# Mutations of a minibinder at its interface with ribonuclease H

The starting design was a 65-residue minibinder that rested its second and third helices against ribonuclease H from Gammaproteobacteria.

Target sequence: MSTLTPRLIFTDGAAPNNQNGCKHGGLGVVVLNDQEEVLETYKARVEPVEGKETTTNVRCEMLAVIKALELAESEDIIHTDNDMIAKGYNEWLKGWKLKGWKNANKKPVANQDLWQRIDKLKQEKPKVVVKWVRGHSGIYGNELADNLATEAAA

Starting binder sequence: SMRETVRAIERRVEEILREPPEYFDDGAREFVERLLNNVREAESPRQLRKEAIHLGSPIMAVLGL

A model of the two together, with the target as the first chain:
């Protein structure tokens, strides 16, 4: 049995009532080996940041990816069903850093606080992969992570 | 229906992008189209809802809202 095979880590967030303001969200993370056996699970409730009454779906999903990065070992593959998170991780971080964390409108990048945490973890773990998967499409790890996030948000 | 929801989302995106901000470049437009395509390819109401949420967030950020 090879110990060099990357693990498969799945992440998801849940933000009940997101369109009307999510007061309590959730995040879920599942670590699978290369045979899709569950090695570890994690779930946590997501509270709004200090001074805010609500959180958002995107923040819950980003916090799940942050937790996955914290758990990740070299060459692990992290999956998110949020295409913007995968795109930001793989393509946009470098530009944001060079431009002082300003978007094209010259305003702070949305969720800059979480992107800065992701950037620090990426620098610490350069061989970890983050990729997109379509949510709710029958992918086992994604469904497990979704269930954990939903449970944590209840 | 899912078809009606997808077309409503398409119309909303088209309205927003009819007169985009000056800073809205080709890269941003390409990414919005990718997210819209993710909406079009949804095969269930749960997939559609997830993709619609994801599309809404980046459009708001790009438009500076």
């Amino acid at each position: 049995m090879s110990t060099l095979t990357p693990r498969l880590i799945f992440t998801d967030g849940a933000a009940p009532n997101n369109q009307n303001g999510c007061k309590h969200g959730g995040l879920g993370v599942v670590v699978l080996n290369d045979q899709e056996e569950v090695l570890e699970t994690y779930k946590a409730r997501v509270e709004p940041v200090e001074g805010k009454e609500t959180t958002t779906n995107v923040r819950c999903e980003m916090l799940a990816v942050i937790k996955a990065l914290e758990l990740a070992e070299s060459e692990d593959i992290i999956h998110t069903d949020n295409d913007m998170i995968a795109k930001g991780y793989n393509e946009w971080l470098k530009g944001w850093k060079l431009k002082g964390w300003k978007n094209a409108n010259k305003k702070p990048v949305a969720n800059q606080d979480l992107w800065q945490r992701i950037d620090k973890l990426k620098q610490e773990k350069p061989k970890v992969v983050v990729k997109w998967v379509r949510g709710h499409s029958g992918i086992y790890g994604n469904e497990l992570a979704d269930n954990l996030a939903t449970e944590a948000a209840a | 229906s899912m078809r009606e929801t997808v077309r409503a989302i398409e119309r909303r995106v088209e309205e927003i992008l009819r007169e985009p901000p000056e800073y809205f470049d080709d890269g941003a437009r390409e990414f919005v189209e990718r997210l819209l395509n993710n909406v079009r390819e949804a095969e269930s109401p749960r997939q559609l809802r997830k993709e619609a949420i994801h599309l809404g967030s980046p459009i708001m950020a790009v438009l500076g809202l």

Helix 3 placed K50 among the target's acidic D12, E61 and D81, with H54 alongside. Helix 2 set F31 against target M84, K87 and W92, and brought R34 and N38 to target D83. The binder's E41 and E51 both paired with target R134. All structures and outcomes described here were computed, and none was measured in an experiment.

## Step 1: R34→Y

With R34→Y in helix 2, predicted affinity fell sharply. The arginine had formed a salt bridge with target D83, which a neutral tyrosine cannot do. That loss may have mattered, but the variant could not be placed reliably on the target, so its contacts were unknown.

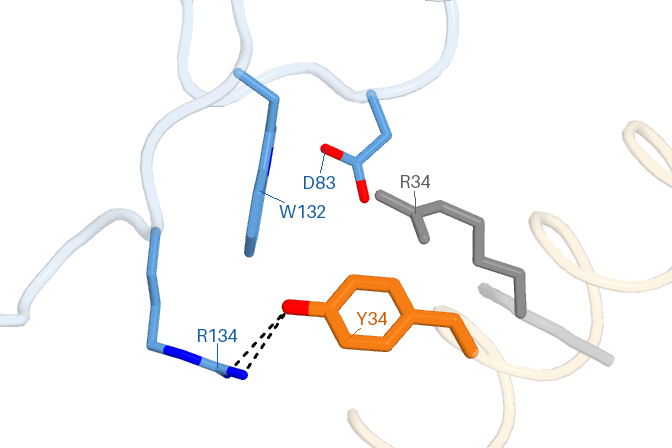
R34→Y near target D83, W132 and R134, with the old side chain in gray, the new one in orange and target residues in blue. Each close-up shows one of several predicted models, with close polar atoms joined by dashes; only those that persist from model to model count as bonds in the text.

## Step 2: Y23→F/G56→A/P58→Y

The combination Y23→F/G56→A/P58→Y was predicted to bind better and became the running best. In helix 3, P58 had touched only target M84, whereas Y58 also reached W92. Loop residue F23 kept the tyrosine's contacts with target A104 and N105, and position 56 made no lasting contact before or after. Elsewhere, binder L35 met target D83, and binder V62 met target M84 and W92.

An aromatic ring plausibly suited this nonpolar patch, and replacing glycine and proline generally steadies a helix. This step alone could not assign credit among the mutations.

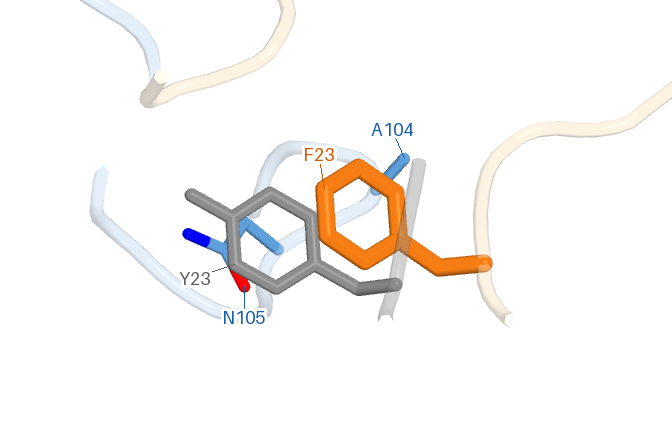
Y23→F beside target A104 and N105.

## Step 3: R46→K

R46→K in helix 3 left predicted affinity about the same and was not kept. Lysine still lay against target H136 but lacked the arginine's salt bridge to target D146, suggesting that this bridge contributed little.

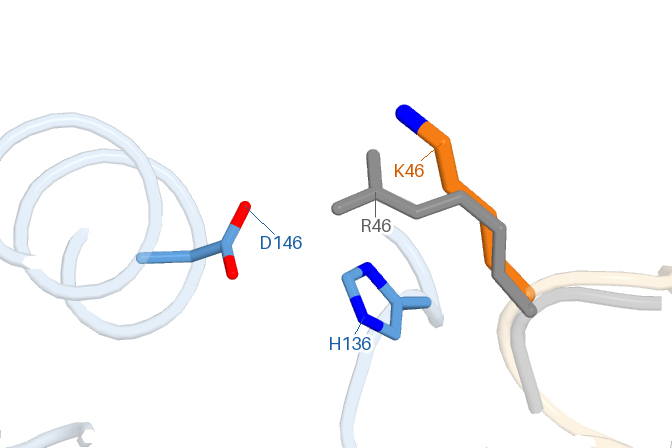
R46→K with target H136 and D146.

## Step 4: N38→H

N38→H in helix 2 was predicted to stabilize the complex and was carried forward. Histidine preserved the asparagine's hydrogen bond to target D83, its contact with W132 and its backbone hydrogen bond to R134, while also fitting against D83. The ring may have filled this site better without giving up polar bonding. The gain came even though binder L35 and V62 lost their recently acquired contacts.

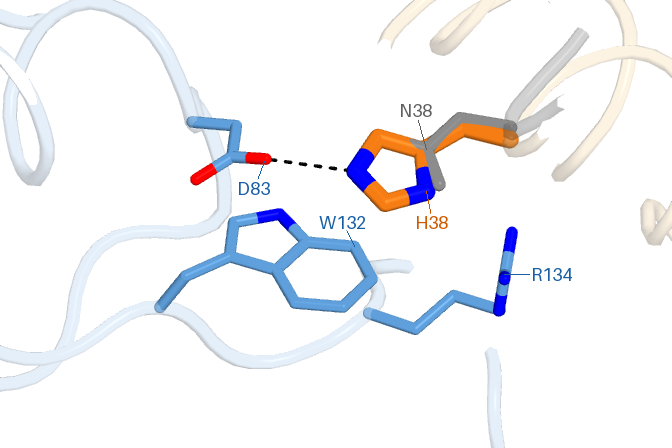
N38→H among target D83, W132 and R134.

## Step 5: E51→Y

Predicted binding was essentially unchanged by E51→Y in helix 3, so the running best kept its glutamate. The salt bridge to target R134 gave way to hydrogen bonds with the backbone of target D81 and G135 and a contact with W132. Binder Q47 gained a hydrogen bond to the target backbone at G135, while binder H54 lost its bond at D81. These gains and losses apparently balanced.

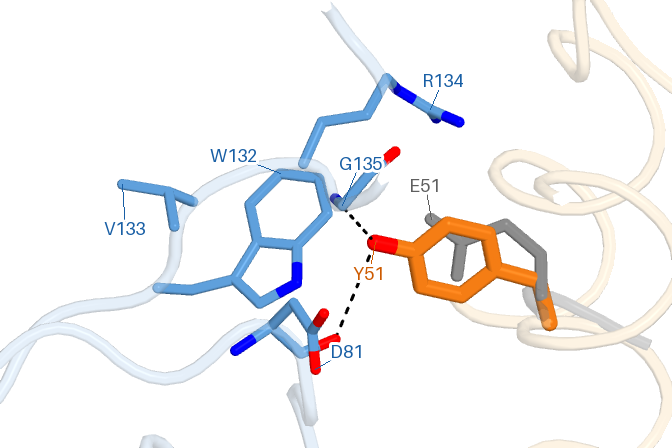
E51→Y with target D81, W132, R134 and G135.

## Step 6: Y58→I

Y58→I was predicted to diminish binding and was dropped. Isoleucine maintained contact with target M84 but, like the original proline, did not reach W92. Hydrophobicity alone therefore seemed insufficient, and the tyrosine's advantage probably lay in spanning both residues.

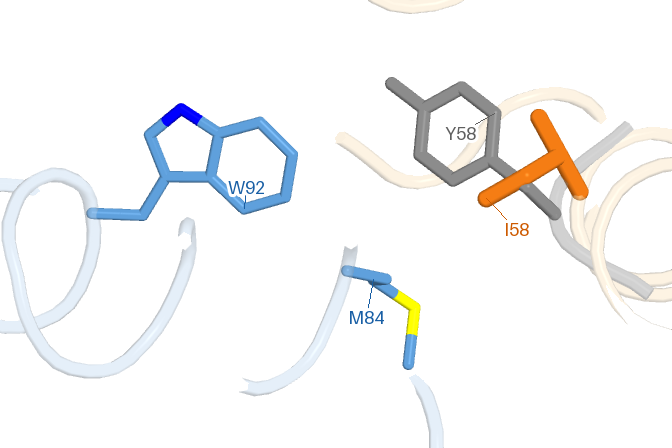
Y58→I next to target M84 and W92.

## Step 7: H54→Y

The H54→Y variant was predicted to bind far worse than the running best. From helix 3, the histidine had hydrogen-bonded to target E61 and the backbone of D81 while nestling against E61 and N82. No dependable binding arrangement emerged for the variant. Tyrosine is longer and places its polar group differently, so it may not have fitted this site.

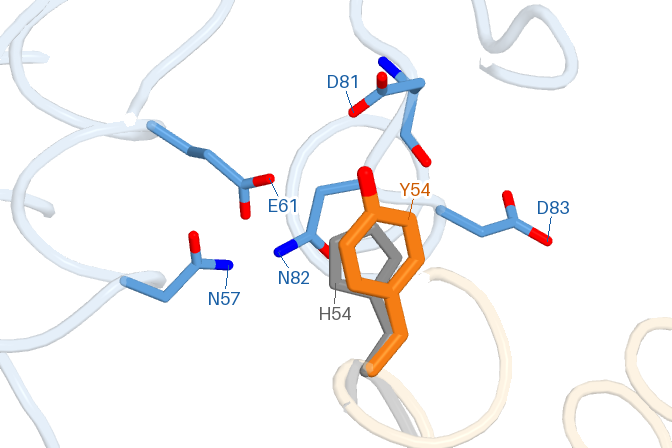
H54→Y, overlaid on the earlier design's pose, with target N57, E61, D81, N82 and D83.

## Step 8: F31→Y/R34→V/L35→K

Together, the helix 2 mutations F31→Y/R34→V/L35→K were predicted to destabilize the complex severely, and none was retained. Y31 stayed against target D83, K87 and W92 but traded packing with M84 for a hydrogen bond to its backbone. V34 lost the salt bridge to target D83, and K35 leaned on that aspartate without restoring the bridge. Binder H38 also let go of D83.

In the binder's loop, F23 left target N105, while P21 gained contacts with target A104 and N105, and E22 paired with target K106. Disruption around D83 would agree with step 1, although the mutations' separate effects were unresolved.

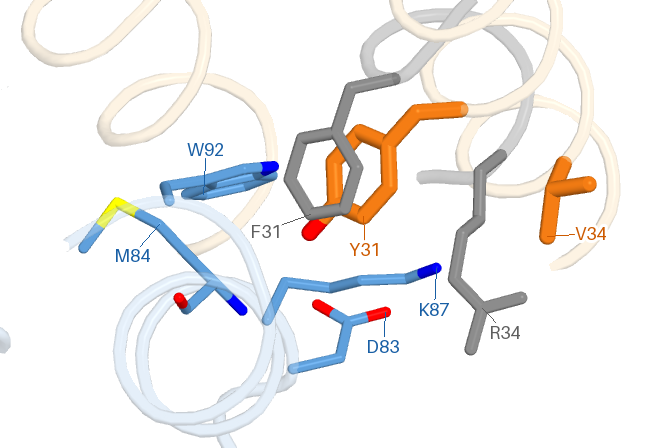
F31→Y/R34→V with target D83, M84, K87 and W92.

## Step 9: P20→Y

Predicted affinity rose with the loop mutation P20→Y, which joined the running best. Neither proline nor tyrosine touched the target consistently, and the only contact change was that binder F23 moved off target A104. The contacts did not explain this gain.

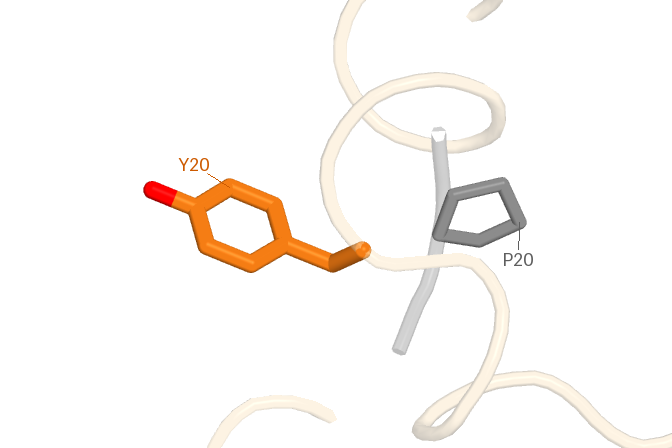
P20→Y, with no target residue near enough to be drawn.

## Step 10: Q47→S/E51→K/A61→M

Q47→S/E51→K/A61→M, all in helix 3, lowered predicted affinity and was set aside. S47 still touched target H136 but lost the glutamine's hydrogen bond to that residue's backbone and its contact with R134. K51 gave up the salt bridge to target R134 and only grazed G135. Binder H38, K50 and H54 also lost interactions, while R34 added packing against target D83.

Where A61 had only skimmed the surface, M61 lay against target M84, W92, W96 and A110 and made a backbone hydrogen bond to N103. This broader nonpolar contact apparently could not offset the weakened polar network.

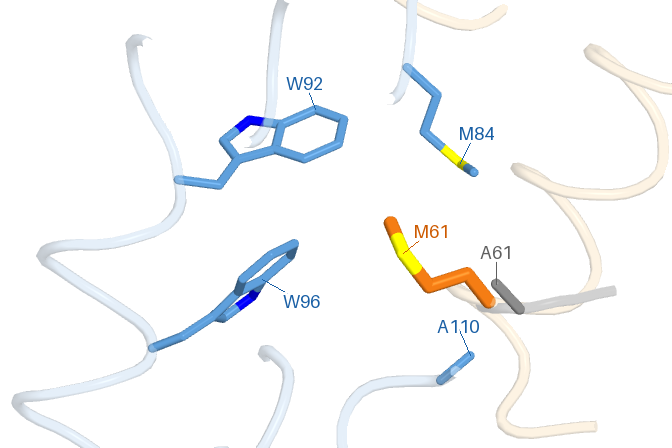
A61→M among target M84, W92, W96 and A110.

## Step 11: E51→R

E51→R was predicted to bind worse, leaving the running best unchanged. The salt bridge with target R134 was replaced by a close approach of like charges. Binder H38 and Q47 lost their interactions with R134, and binder K50 left target H136, though Q47 gained a hydrogen bond to target S137. Since neutral tyrosine had been tolerated here, repulsion without comparable replacement contacts was a likelier cause than loss of the bridge alone.

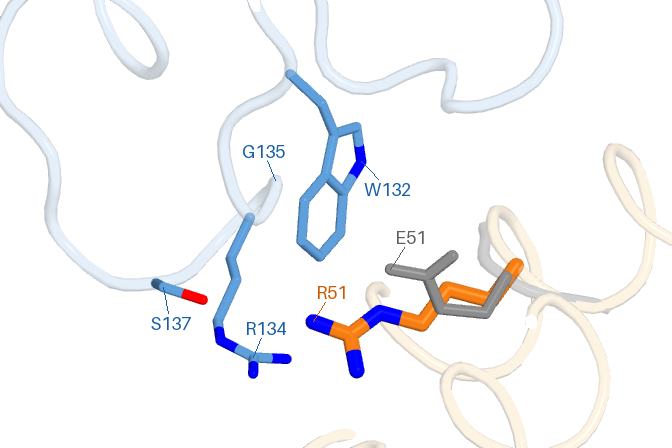
E51→R near target W132, R134, G135 and S137.

## Step 12: R46→K

R46→K, now made in a binder carrying H38 and Y20, again had no appreciable effect on predicted binding and was not adopted. As before, contact with target H136 survived and the salt bridge to D146 did not. That bridge appeared dispensable in both backgrounds.

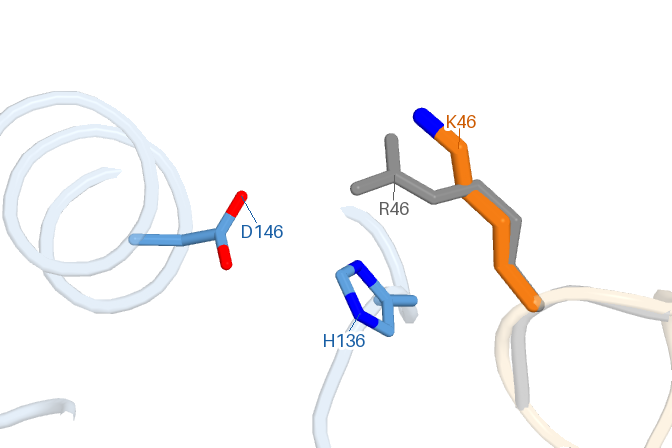
R46→K beside target H136 and D146.

## Step 13: K50→R

K50→R caused a large fall in predicted affinity, and lysine was retained. K50 had formed salt bridges with target D12, E61 and D81 and rested against D81 and H136. The variant's position on the target was too uncertain to assign contacts. Because arginine preserves the charge, the result suggested a requirement of shape: lysine's compact ammonium group may fit among these carboxylates where a broad, flat guanidinium group cannot.

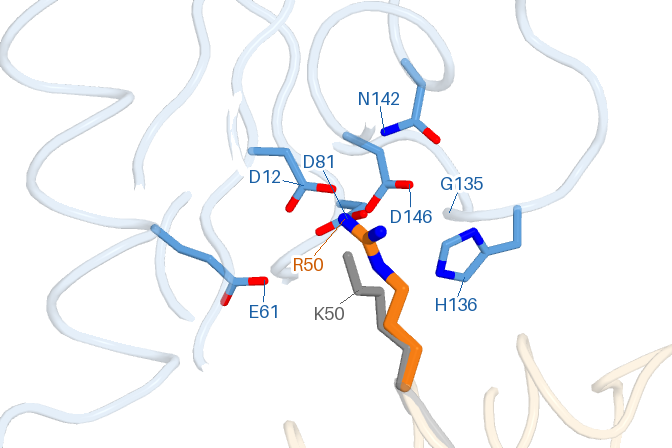
K50→R, overlaid on the earlier design's pose, with target residues including D12, E61, D81 and H136.

## Step 14: F23→R

The F23→R variant was predicted to bind about as well as the running best, which kept F23. Arginine lay against target N105, as phenylalanine had, so this loop contact did not seem to require an aromatic ring.

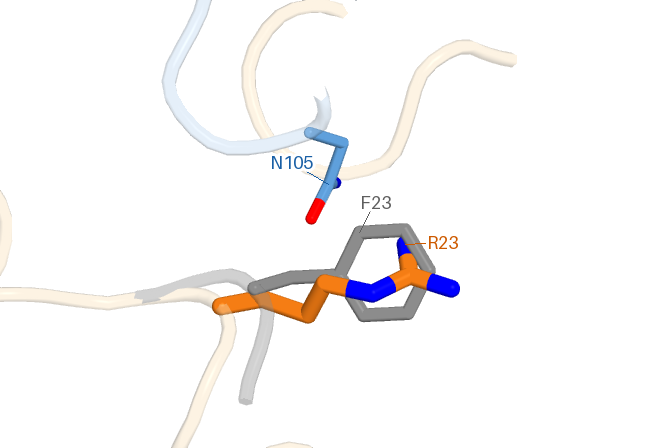
F23→R next to target N105.

## Step 15: H38→R

H38→R was predicted to destabilize the complex and was discarded. Arginine formed a salt bridge with target D83 and still touched W132. However, it lost the histidine's close fit against D83 and the backbone hydrogen bond to target R134, and it brought positive charge near R134. A site flanked by both an acid and a base probably favored histidine's compact, largely neutral ring.

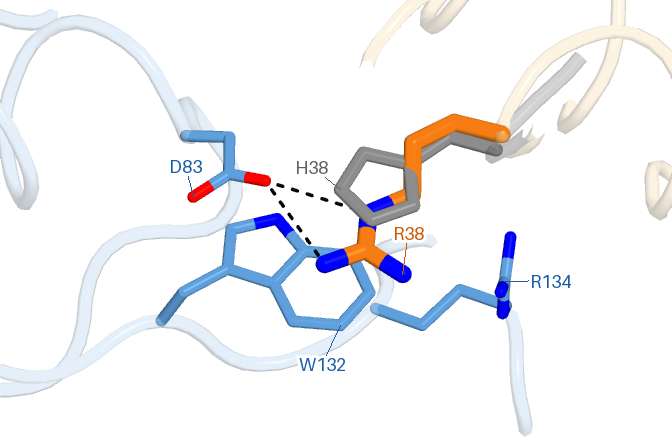
H38→R with target D83, W132 and R134.

## Step 16: F31→W

Predicted affinity fell with F31→W, so phenylalanine stayed. Tryptophan touched the same target residues, D83, M84, K87 and W92, but binder H54 lost its interactions with target D81, and binder Y58 parted from target W92. The bulkier ring may have nudged helix 3 out of position.

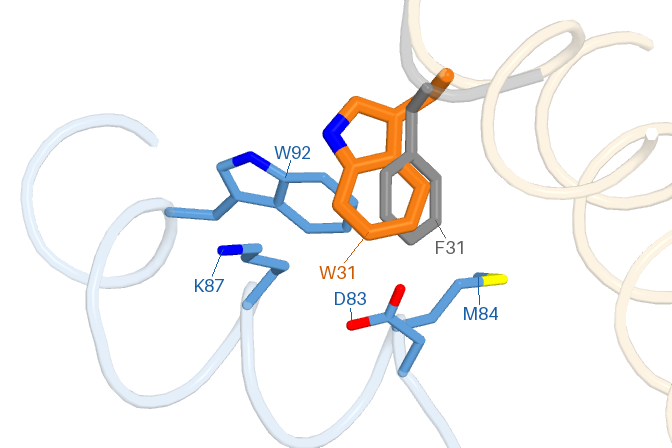
F31→W among target D83, M84, K87 and W92.

## Step 17: F23→L

F23→L made little difference to predicted binding and was not carried forward. Leucine preserved the contact with target N105. Aromatic, charged and aliphatic side chains had thus behaved alike, pointing to a permissive position.

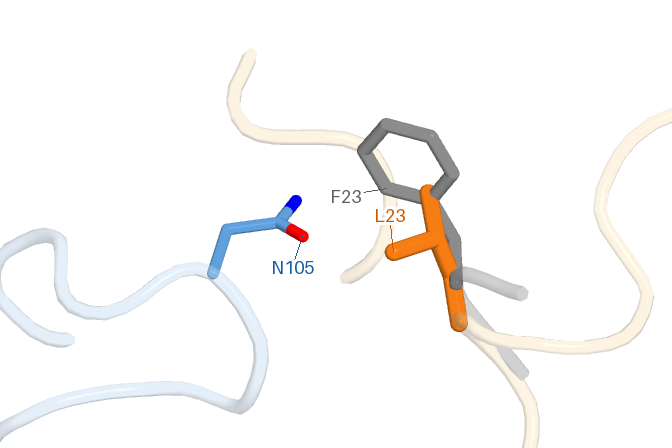
F23→L beside target N105.

## Step 18: E51→Y/S57→H/Y58→W

The helix 3 combination E51→Y/S57→H/Y58→W was predicted to diminish binding and was not kept. Y51 again exchanged the salt bridge with target R134 for contacts with D81, G135 and W132. H57 settled against target V58, which serine had only brushed, and W58 kept the tyrosine's contacts with target M84 and W92.

Meanwhile, binder I53 left target N57, and binder H54 lost its packing against target E61 and its hydrogen bond to the D81 backbone. E51→Y alone had been neutral in an earlier background, so added bulk at 57 or 58 may have disturbed the helix, but neither mutation was tested separately.

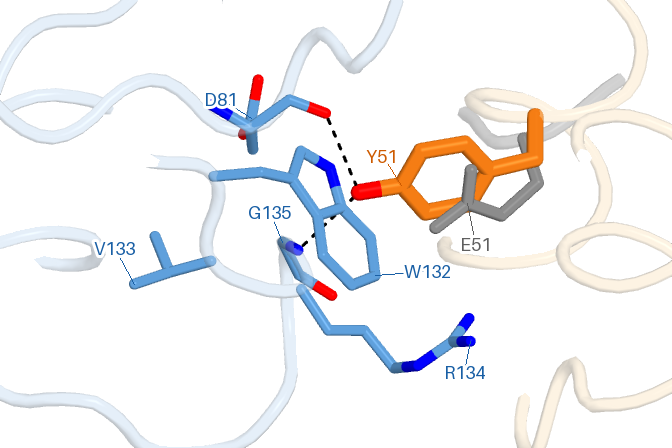
E51→Y near target D81, W132, R134 and G135.

## The final design: P20→Y/Y23→F/N38→H/G56→A/P58→Y

The best design overall arose in step 9 and included the mutations from steps 2 and 4. It was predicted to bind far better than the starting design, and its interface was modelled with confidence.

Final binder sequence: SMRETVRAIERRVEEILREYPEFFDDGAREFVERLLNHVREAESPRQLRKEAIHLASYIMAVLGL

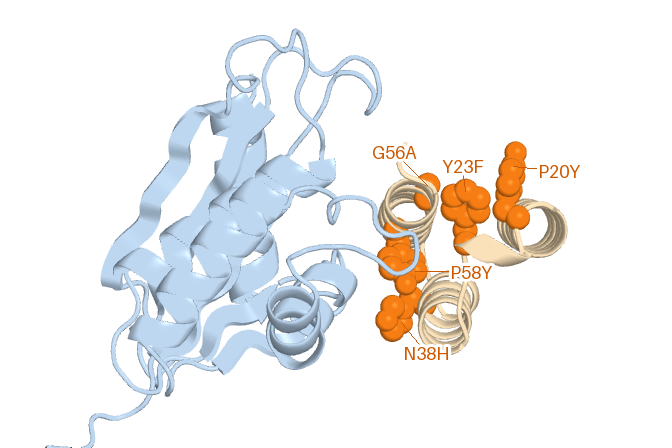
The whole final complex, with the target in pale blue, the binder in pale orange and side chains that differ from the start as orange spheres.

## What the predictions favored

The predictions favored a closely fitted polar core: lysine at binder position 50 among target D12, E61 and D81, histidine at 54 beside it, and arginine at 34 paired with target D83. The single substitution tried at each carried a large penalty, even when it conserved charge. At binder position 38, between target D83 and R134, histidine was preferred to asparagine and arginine.

Against target M84 and W92, the preference was for medium-sized aromatic side chains, with phenylalanine over tryptophan at binder position 31 and tyrosine over isoleucine at 58. Binder position 51 accepted glutamate or tyrosine, 46 accepted arginine or lysine, and 23 tolerated varied chemistry. Tyrosine at 20 was favored for reasons the contacts did not reveal.

The predictions argued against positive charge at binder positions 38 and 51, next to target R134, and against larger side chains at 31, 50 and 54. New contacts were no guarantee of higher predicted affinity, particularly when they came at the expense of the polar network around target D81, D83 and R134.